# Substitutions in a nanobody against a DUF4326 domain-containing protein

The site on this DUF4326 domain-containing protein poses a problem of mixed chemistry. Its loops offer proline and leucine surfaces, while the neighbouring helices display tyrosine, arginine and small polar side chains. A binder must cover the nonpolar parts without leaving polar groups stripped of both water and partners.

Target sequence: MGKVVNLYKEPYDVYIGRPGKGQTGYFGNPITVGKPCPLCNQTHNLSDTLICYERYLRNRIETDERFRLAVKSLQDKTLGCFCKPKPCHGDVLLTVAGELNDHS

Starting nanobody (VHH) sequence: QVQLVETGGGLVQPGGSLRLSCTASGFTLSYYYMTWYRQAPGKQRELVAVISSNGSFINYTDSVRGRFTISRDNTKNMVYLQMNSLKPEDTAVYYCNVLGEDSWGQGTQVTVSS

The two are predicted to dock like this:
Amino acid sequence: MGKVVNLYKEPYDVYIGRPGKGQTGYFGNPITVGKPCPLCNQTHNLSDTLICYERYLRNRIETDERFRLAVKSLQDKTLGCFCKPKPCHGDVLLTVAGELNDHS
Amino acid sequence: QVQLVETGGGLVQPGGSLRLSCTASGFTLSYYYMTWYRQAPGKQRELVAVISSNGSFINYTDSVRGRFTISRDNTKNMVYLQMNSLKPEDTAVYYCNVLGEDSWGQGTQVTVSS
Repeated sequence: MGKVVNLYKEPYDVYIGRPGKGQTGYFGNPITVGKPCPLCNQTHNLSDTLICYERYLRNRIETDERFRLAVKSLQDKTLGCFCKPKPCHGDVLLTVAGELNDHS
Repeated sequence: QVQLVETGGGLVQPGGSLRLSCTASGFTLSYYYMTWYRQAPGKQRELVAVISSNGSFINYTDSVRGRFTISRDNTKNMVYLQMNSLKPEDTAVYYCNVLGEDSWGQGTQVTVSS
């Protein structure tokens, strides 16, 4: 079963954060708490950022086959981010990856 | 090497038009949501527009909606910003970037002055 870890505290298979540390941010959440959302212009609290992130993620999967396969490959992986133990977009990624693999 | 270069800025009168271009090298734009941001002197950088990988989703900041049009040509690895009905408050350096990225190029200066 896949999990999301704080990458400062545990080893990980896949980086899912924003650009930095030599990583492109391919799986990152571009929505910042407390700042206007680039996708909807609304200012979000944490839970609303994850709702908006999920809509963004699902739209991206529908319109980009290469990205869909990349998300599908995250199933059962350990995903590294900076935000745990708080809820984070990695939890959304694992949920969606599970769905993609259940429908194959 | 990943690189984004903005061009097309210049000096125009109020009510005028400009078309900005963003050229990418070292990566394929079609995988990414792309953005235009702008920064006026003494102000923080602000979102102008976002376009999805295939162009099916577009968002604009309220102050430019109806006047600016973001578009992309994935076969040429380019993103554009058509700016019409320009106002003095549109004066800024304009930057393109991948959505979520926080490193910025040189940008292109747009100056709207009578």

Every structure here is computed, and each outcome reflects an assessment of the modelled interface, not a measurement. Numbering is sequential along each chain rather than by an antibody scheme. Each round modifies the baseline, the best design so far.

Initially, binder Tyr33 in CDR1 lies against target Leu39, Tyr56 and Arg60. Binder Val50 and Phe57 in CDR2 meet target Pro38 and Leu39 respectively, while CDR3 reaches target Pro19 and Pro30.

## Round 1: Tyr33Trp

Tyr33Trp comes out ahead in the prediction and is carried forward. Like tyrosine, tryptophan touches target Leu39 and Tyr56 and hydrogen-bonds to target Asn59, but its packing shifts from target Arg60 to Asn59. The larger indole may fill this spot better. Binder Ser53, Ser56 and Asp62 also gain hydrogen bonds, while binder Tyr31 loses its backbone bond to target Arg60 and binder Glu101 leaves target Pro19.

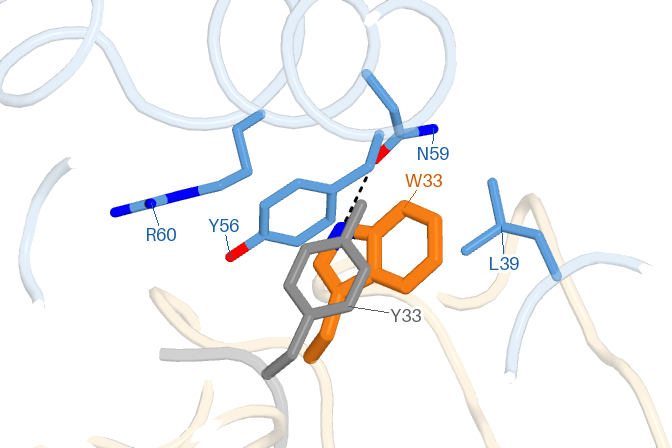
Tyr33Trp, with the old side chain gray, the new one orange, and target Leu39, Tyr56, Asn59 and Arg60 blue. Each close-up shows one of several predicted models, with close polar atoms joined by dashes; the discussion ignores those that don't recur across predictions.

## Round 2: Ser52Gly

With Ser52Gly, the prediction is about level, so the baseline stands. This CDR2 serine only grazes target Asn59, and glycine makes no lasting contact. Hydrogen bonds from binder Trp33, Ser53 and Ser56 disappear, suggesting that they are not decisive.

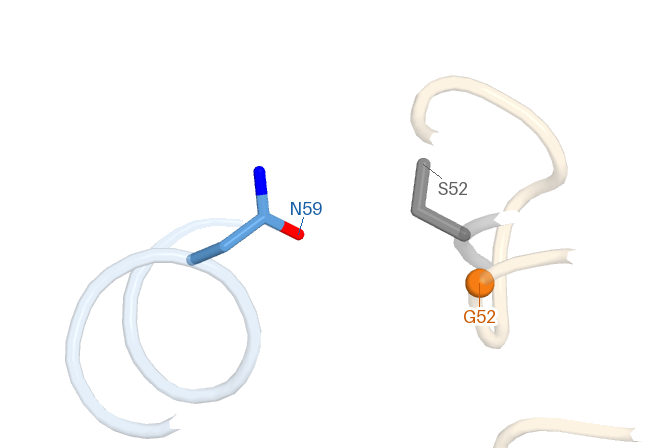
Ser52Gly beside target Asn59.

## Round 3: Leu99Met and Gly100Ser

Together, Leu99Met and Gly100Ser come out ahead in the prediction, and both join the baseline. Methionine keeps leucine's contacts with target Pro30, Pro38 and Tyr56, while serine brushes more of the surface than glycine does. Binder Asp62 loses its hydrogen bond, but neighbouring Glu101 now bonds to target Thr24 and the backbone of Gly25. CDR3 may be better seated, although neither substitution can be credited alone.

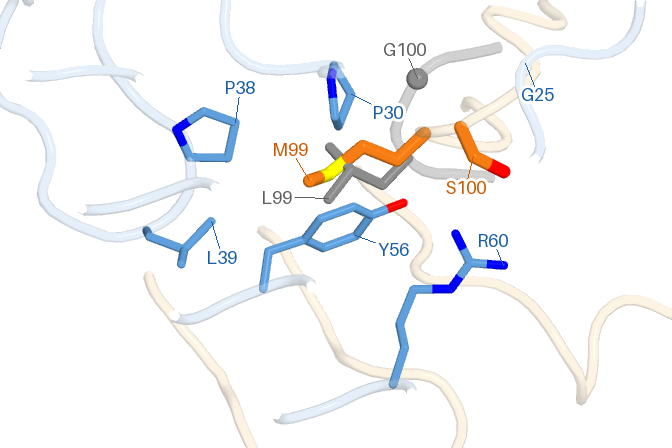
Leu99Met and Gly100Ser among target Gly25, Pro30, Pro38 and Tyr56.

## Round 4: Trp33Phe and Glu101Tyr

Pairing Trp33Phe with Glu101Tyr puts the design far behind in the prediction. The nanobody has no reliable placement, so its new contacts are unknown. Phenylalanine offers less surface to target Leu39 and Tyr56, and tyrosine removes the carboxylate facing target Thr24. Either could contribute.

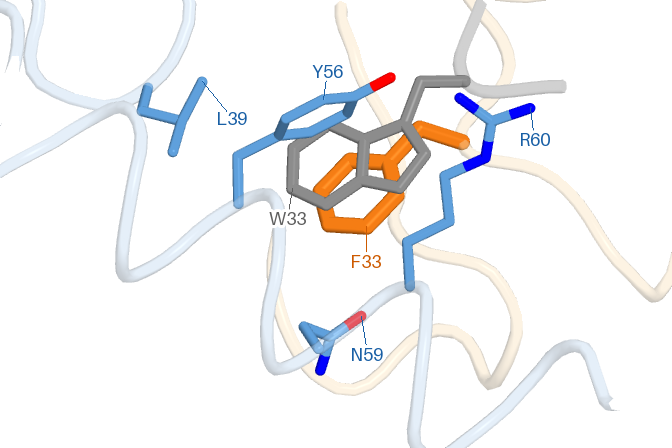
Trp33Phe with target Leu39, Tyr56, Asn59 and Arg60.

## Round 5: Asn54Gln and Phe57Leu

The prediction places Asn54Gln with Phe57Leu far behind. In CDR2, glutamine preserves asparagine's contact with target Thr63, but leucine only skims target Leu39 and Arg55. Losing the phenyl ring's packing against Leu39 is a plausible cause, though the pair leaves this unresolved.

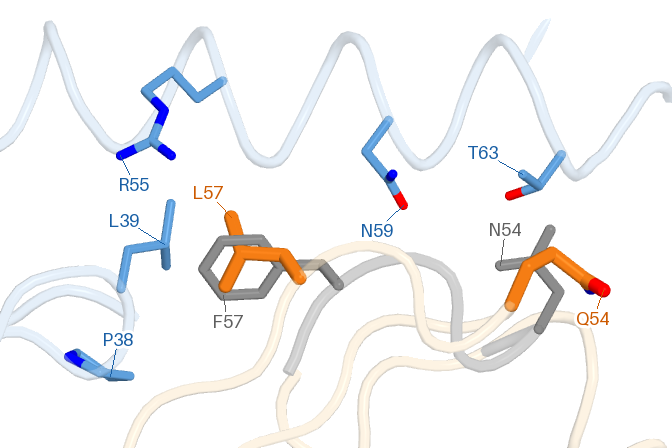
Phe57Leu and Asn54Gln near target Leu39, Arg55 and Thr63.

## Round 6: Phe57Glu

Phe57Glu comes out behind in the prediction. Glutamate trades packing against target Leu39 for a salt bridge with target Arg55, and binder Asn59 gains contacts with target Pro38 and Leu39. An ion pair competes with water and may not repay the lost nonpolar contact.

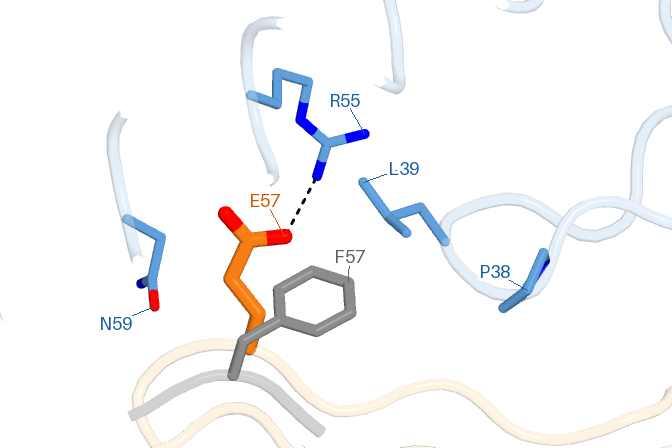
Phe57Glu beside target Leu39 and Arg55.

## Round 7: Trp33Phe

On its own, Trp33Phe falls far behind in the prediction. No dependable complex emerges, so this substitution suffices for a setback like that of round 4. The smaller ring probably cannot span target Leu39, Tyr56 and Asn59 as the indole does.

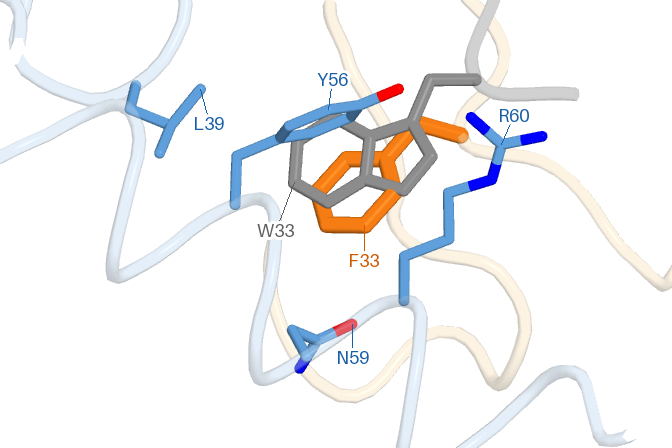
Trp33Phe facing target Leu39, Tyr56 and Asn59.

## Round 8: Tyr31Arg and Glu101His

Tyr31Arg and Glu101His leave the design far behind in the prediction. Arginine keeps tyrosine's contact with target Arg66 and forms a salt bridge with target Asp64, but brings positive charge close to Arg66. Histidine gives up glutamate's hydrogen bonds to target Thr24, Gly25 and Tyr26 and scarcely reaches target Pro19. Both repulsion and the lost bonds may matter.

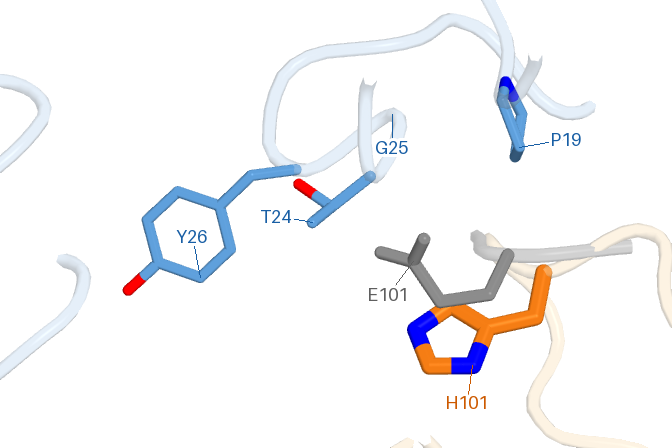
Glu101His with target Pro19, Thr24, Gly25 and Tyr26.

## Round 9: Tyr31Glu and Val50Ile

The variant carrying Tyr31Glu and Val50Ile comes out far behind in the prediction. Glutamate might seem suited to target Arg66, but it removes the ring resting there, while isoleucine adds bulk beside target Pro38. Without a trustworthy model of the complex, contacts cannot settle the cause.

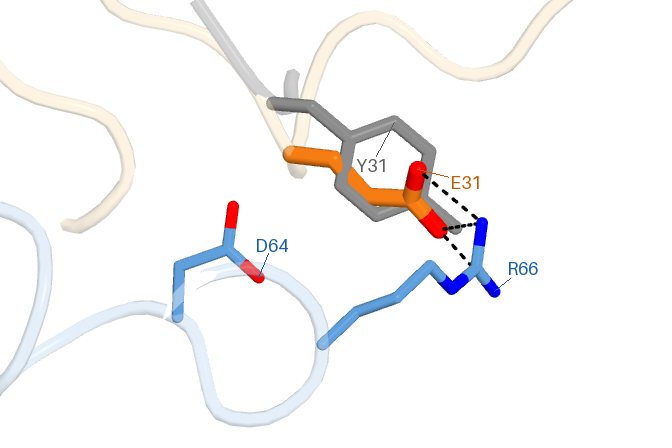
Tyr31Glu near target Asp64 and Arg66.

## Round 10: Val50Pro

Val50Pro lands far behind in the prediction. Valine rests against target Pro38, whereas the variant has no well-defined placement. Proline restricts the backbone and lacks an amide hydrogen, so it may distort the strand supporting CDR2.

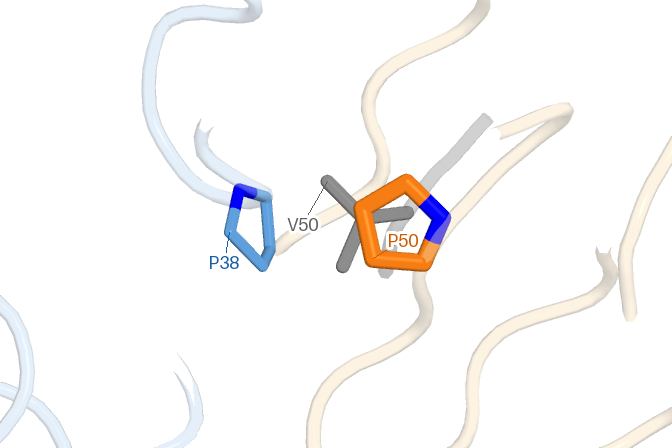
Val50Pro beside target Pro38.

## Round 11: Ser56Tyr and Glu101Ser

Combining Ser56Tyr with Glu101Ser sends the design far behind in the prediction, and its position on the target becomes uncertain. A bulky ring replaces the CDR2 serine bonded to target Asn59, and serine at binder position 101 is probably too short to reach the target's Thr24 loop. The two effects cannot be separated.

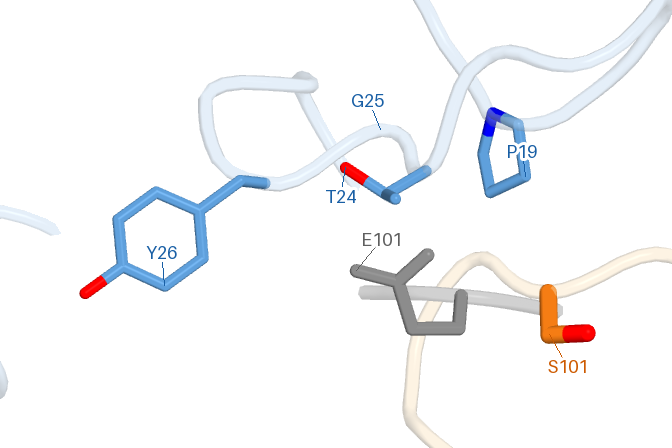
Glu101Ser with target Pro19, Thr24, Gly25 and Tyr26.

## Round 12: Trp33Leu

In the prediction, Trp33Leu comes out far behind. No convincing arrangement replaces the indole's contacts with target Leu39, Tyr56 and Asn59. Leucine is nonpolar but small and branched, which suggests that hydrophobicity alone is insufficient here.

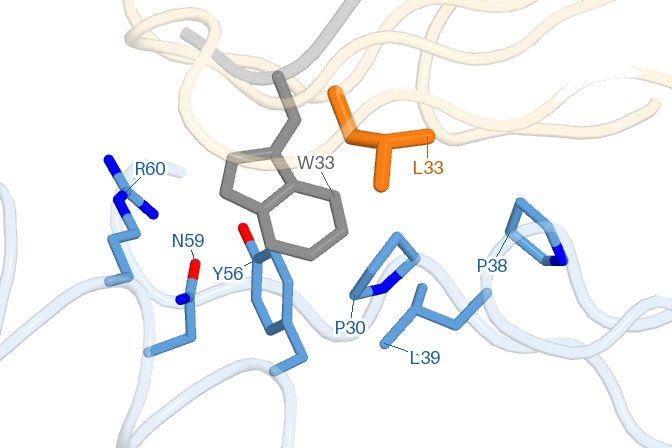
Trp33Leu among target Leu39, Tyr56, Asn59 and Arg60.

## Round 13: Ser100Leu and Asp102Thr

Ser100Leu with Asp102Thr finishes far behind in the prediction. Leucine presses against target Pro19 and Pro30, which serine only brushes, while threonine loses aspartate's faint contacts with target Arg18 and Pro19. Between them, binder Glu101 loses hydrogen bonds to target Thr24 and Gly25. The pair may gain packing at the cost of displacing this neighbour.

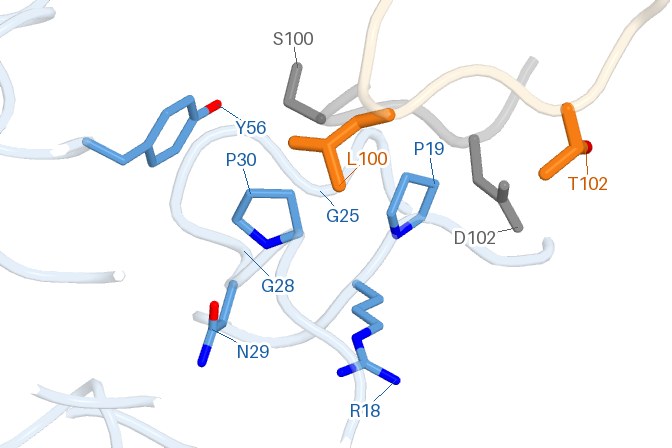
Ser100Leu and Asp102Thr near target Arg18, Pro19, Gly25 and Pro30.

## Round 14: Trp33Tyr and Ile58Thr

The prediction puts Trp33Tyr plus Ile58Thr far behind, with no reliable complex. Reversing round 1 probably contributes, yet tyrosine does support an interface in the starting design. Binder Ile58 has no persistent target contact, so any effect of threonine may be indirect, through the shape of CDR2.

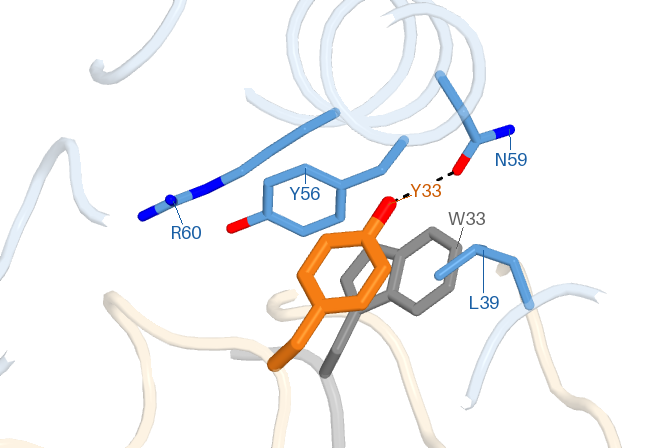
Trp33Tyr with target Leu39, Tyr56, Asn59 and Arg60.

## Round 15: Val50Arg and Ser52Gly

Val50Arg and Ser52Gly come out far behind in the prediction, and the nanobody cannot be placed with confidence. Because Ser52Gly is neutral on an earlier baseline, suspicion falls on arginine, a long, charged replacement for the compact valine against target Pro38.

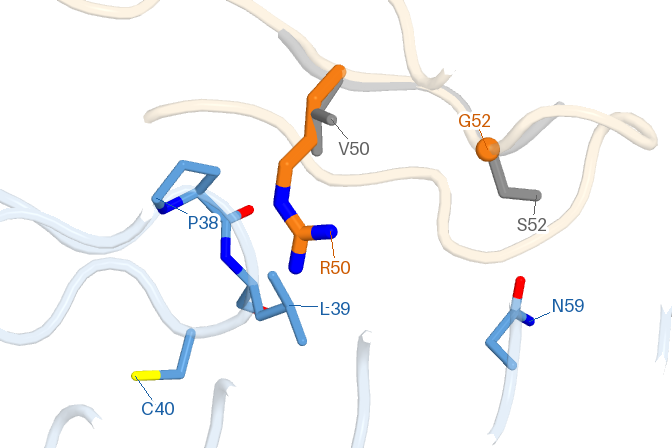
Val50Arg and Ser52Gly laid onto the earlier design's pose, with target Pro38, Leu39, Cys40 and Asn59.

## Round 16: Trp33Thr and Ser100Leu

With Trp33Thr and Ser100Leu, the design drops far behind in the prediction. Its contacts are unresolved, but threonine is unlikely to cover target Leu39 and Tyr56 as tryptophan does. Leucine at binder position 100 also appears in round 13, again with a partner, so its own effect remains unknown.

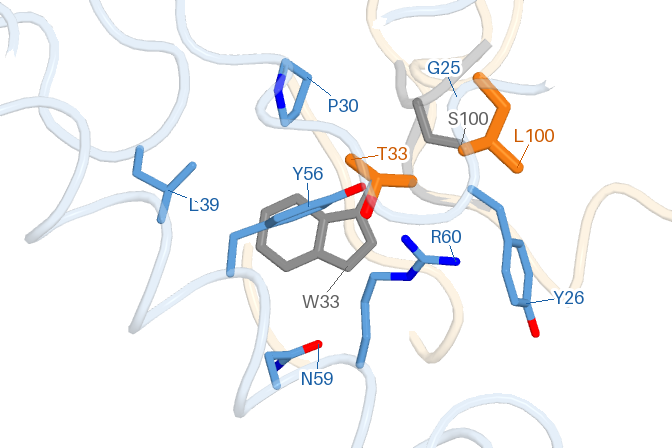
Ser100Leu and Trp33Thr laid onto the earlier design's pose, with target Gly25, Pro30, Leu39 and Tyr56.

## Round 17: Trp33Asn

Trp33Asn comes out far behind in the prediction, without a credible bound arrangement. An amide could in principle hydrogen-bond to target Asn59, but it lacks the broad nonpolar face that target Leu39 and Tyr56 appear to favor.

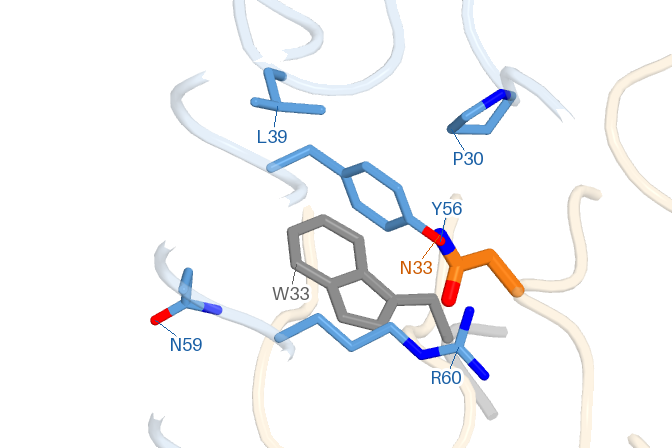
Trp33Asn among target Leu39, Tyr56, Asn59 and Arg60.

## The design with Tyr33Trp, Leu99Met and Gly100Ser

The best design overall is the baseline from round 3. It comes out far ahead of the starting nanobody in the prediction, and its interface is modelled with moderate confidence.

Final sequence: QVQLVETGGGLVQPGGSLRLSCTASGFTLSYYWMTWYRQAPGKQRELVAVISSNGSFINYTDSVRGRFTISRDNTKNMVYLQMNSLKPEDTAVYYCNVMSEDSWGQGTQVTVSS

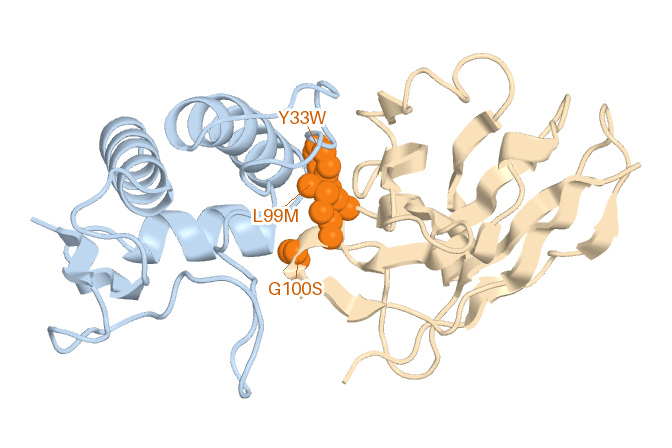
The whole final complex, with the target pale blue, the binder pale orange, and the Tyr33Trp, Leu99Met and Gly100Ser side chains as orange spheres.

## What this target wants from a binder

The predictions favor tryptophan at binder position 33, spread across target Leu39, Tyr56 and Asn59. Nonpolar side chains complete this core: binder Leu47 and compact Val50 against target Pro38, aromatic Phe57 against target Leu39, and Met99, paired with small Ser100, against target Pro30, Pro38 and Tyr56.

Around the core, the favored design hydrogen-bonds through binder Glu101 to the target's Thr24–Tyr26 loop, through binder Ser56 to target Asn59, and through binder Asn59 and the Tyr60 backbone to target Asn41. Binder Tyr31 covers target Arg66.

The predictions disfavor smaller residues at binder position 33, proline at 50, and exchanging the ring at 57 for a salt bridge. Charge at 31 or 50, bulk at 100 and replacement of Glu101 also look unfavorable, although that evidence comes only from paired substitutions.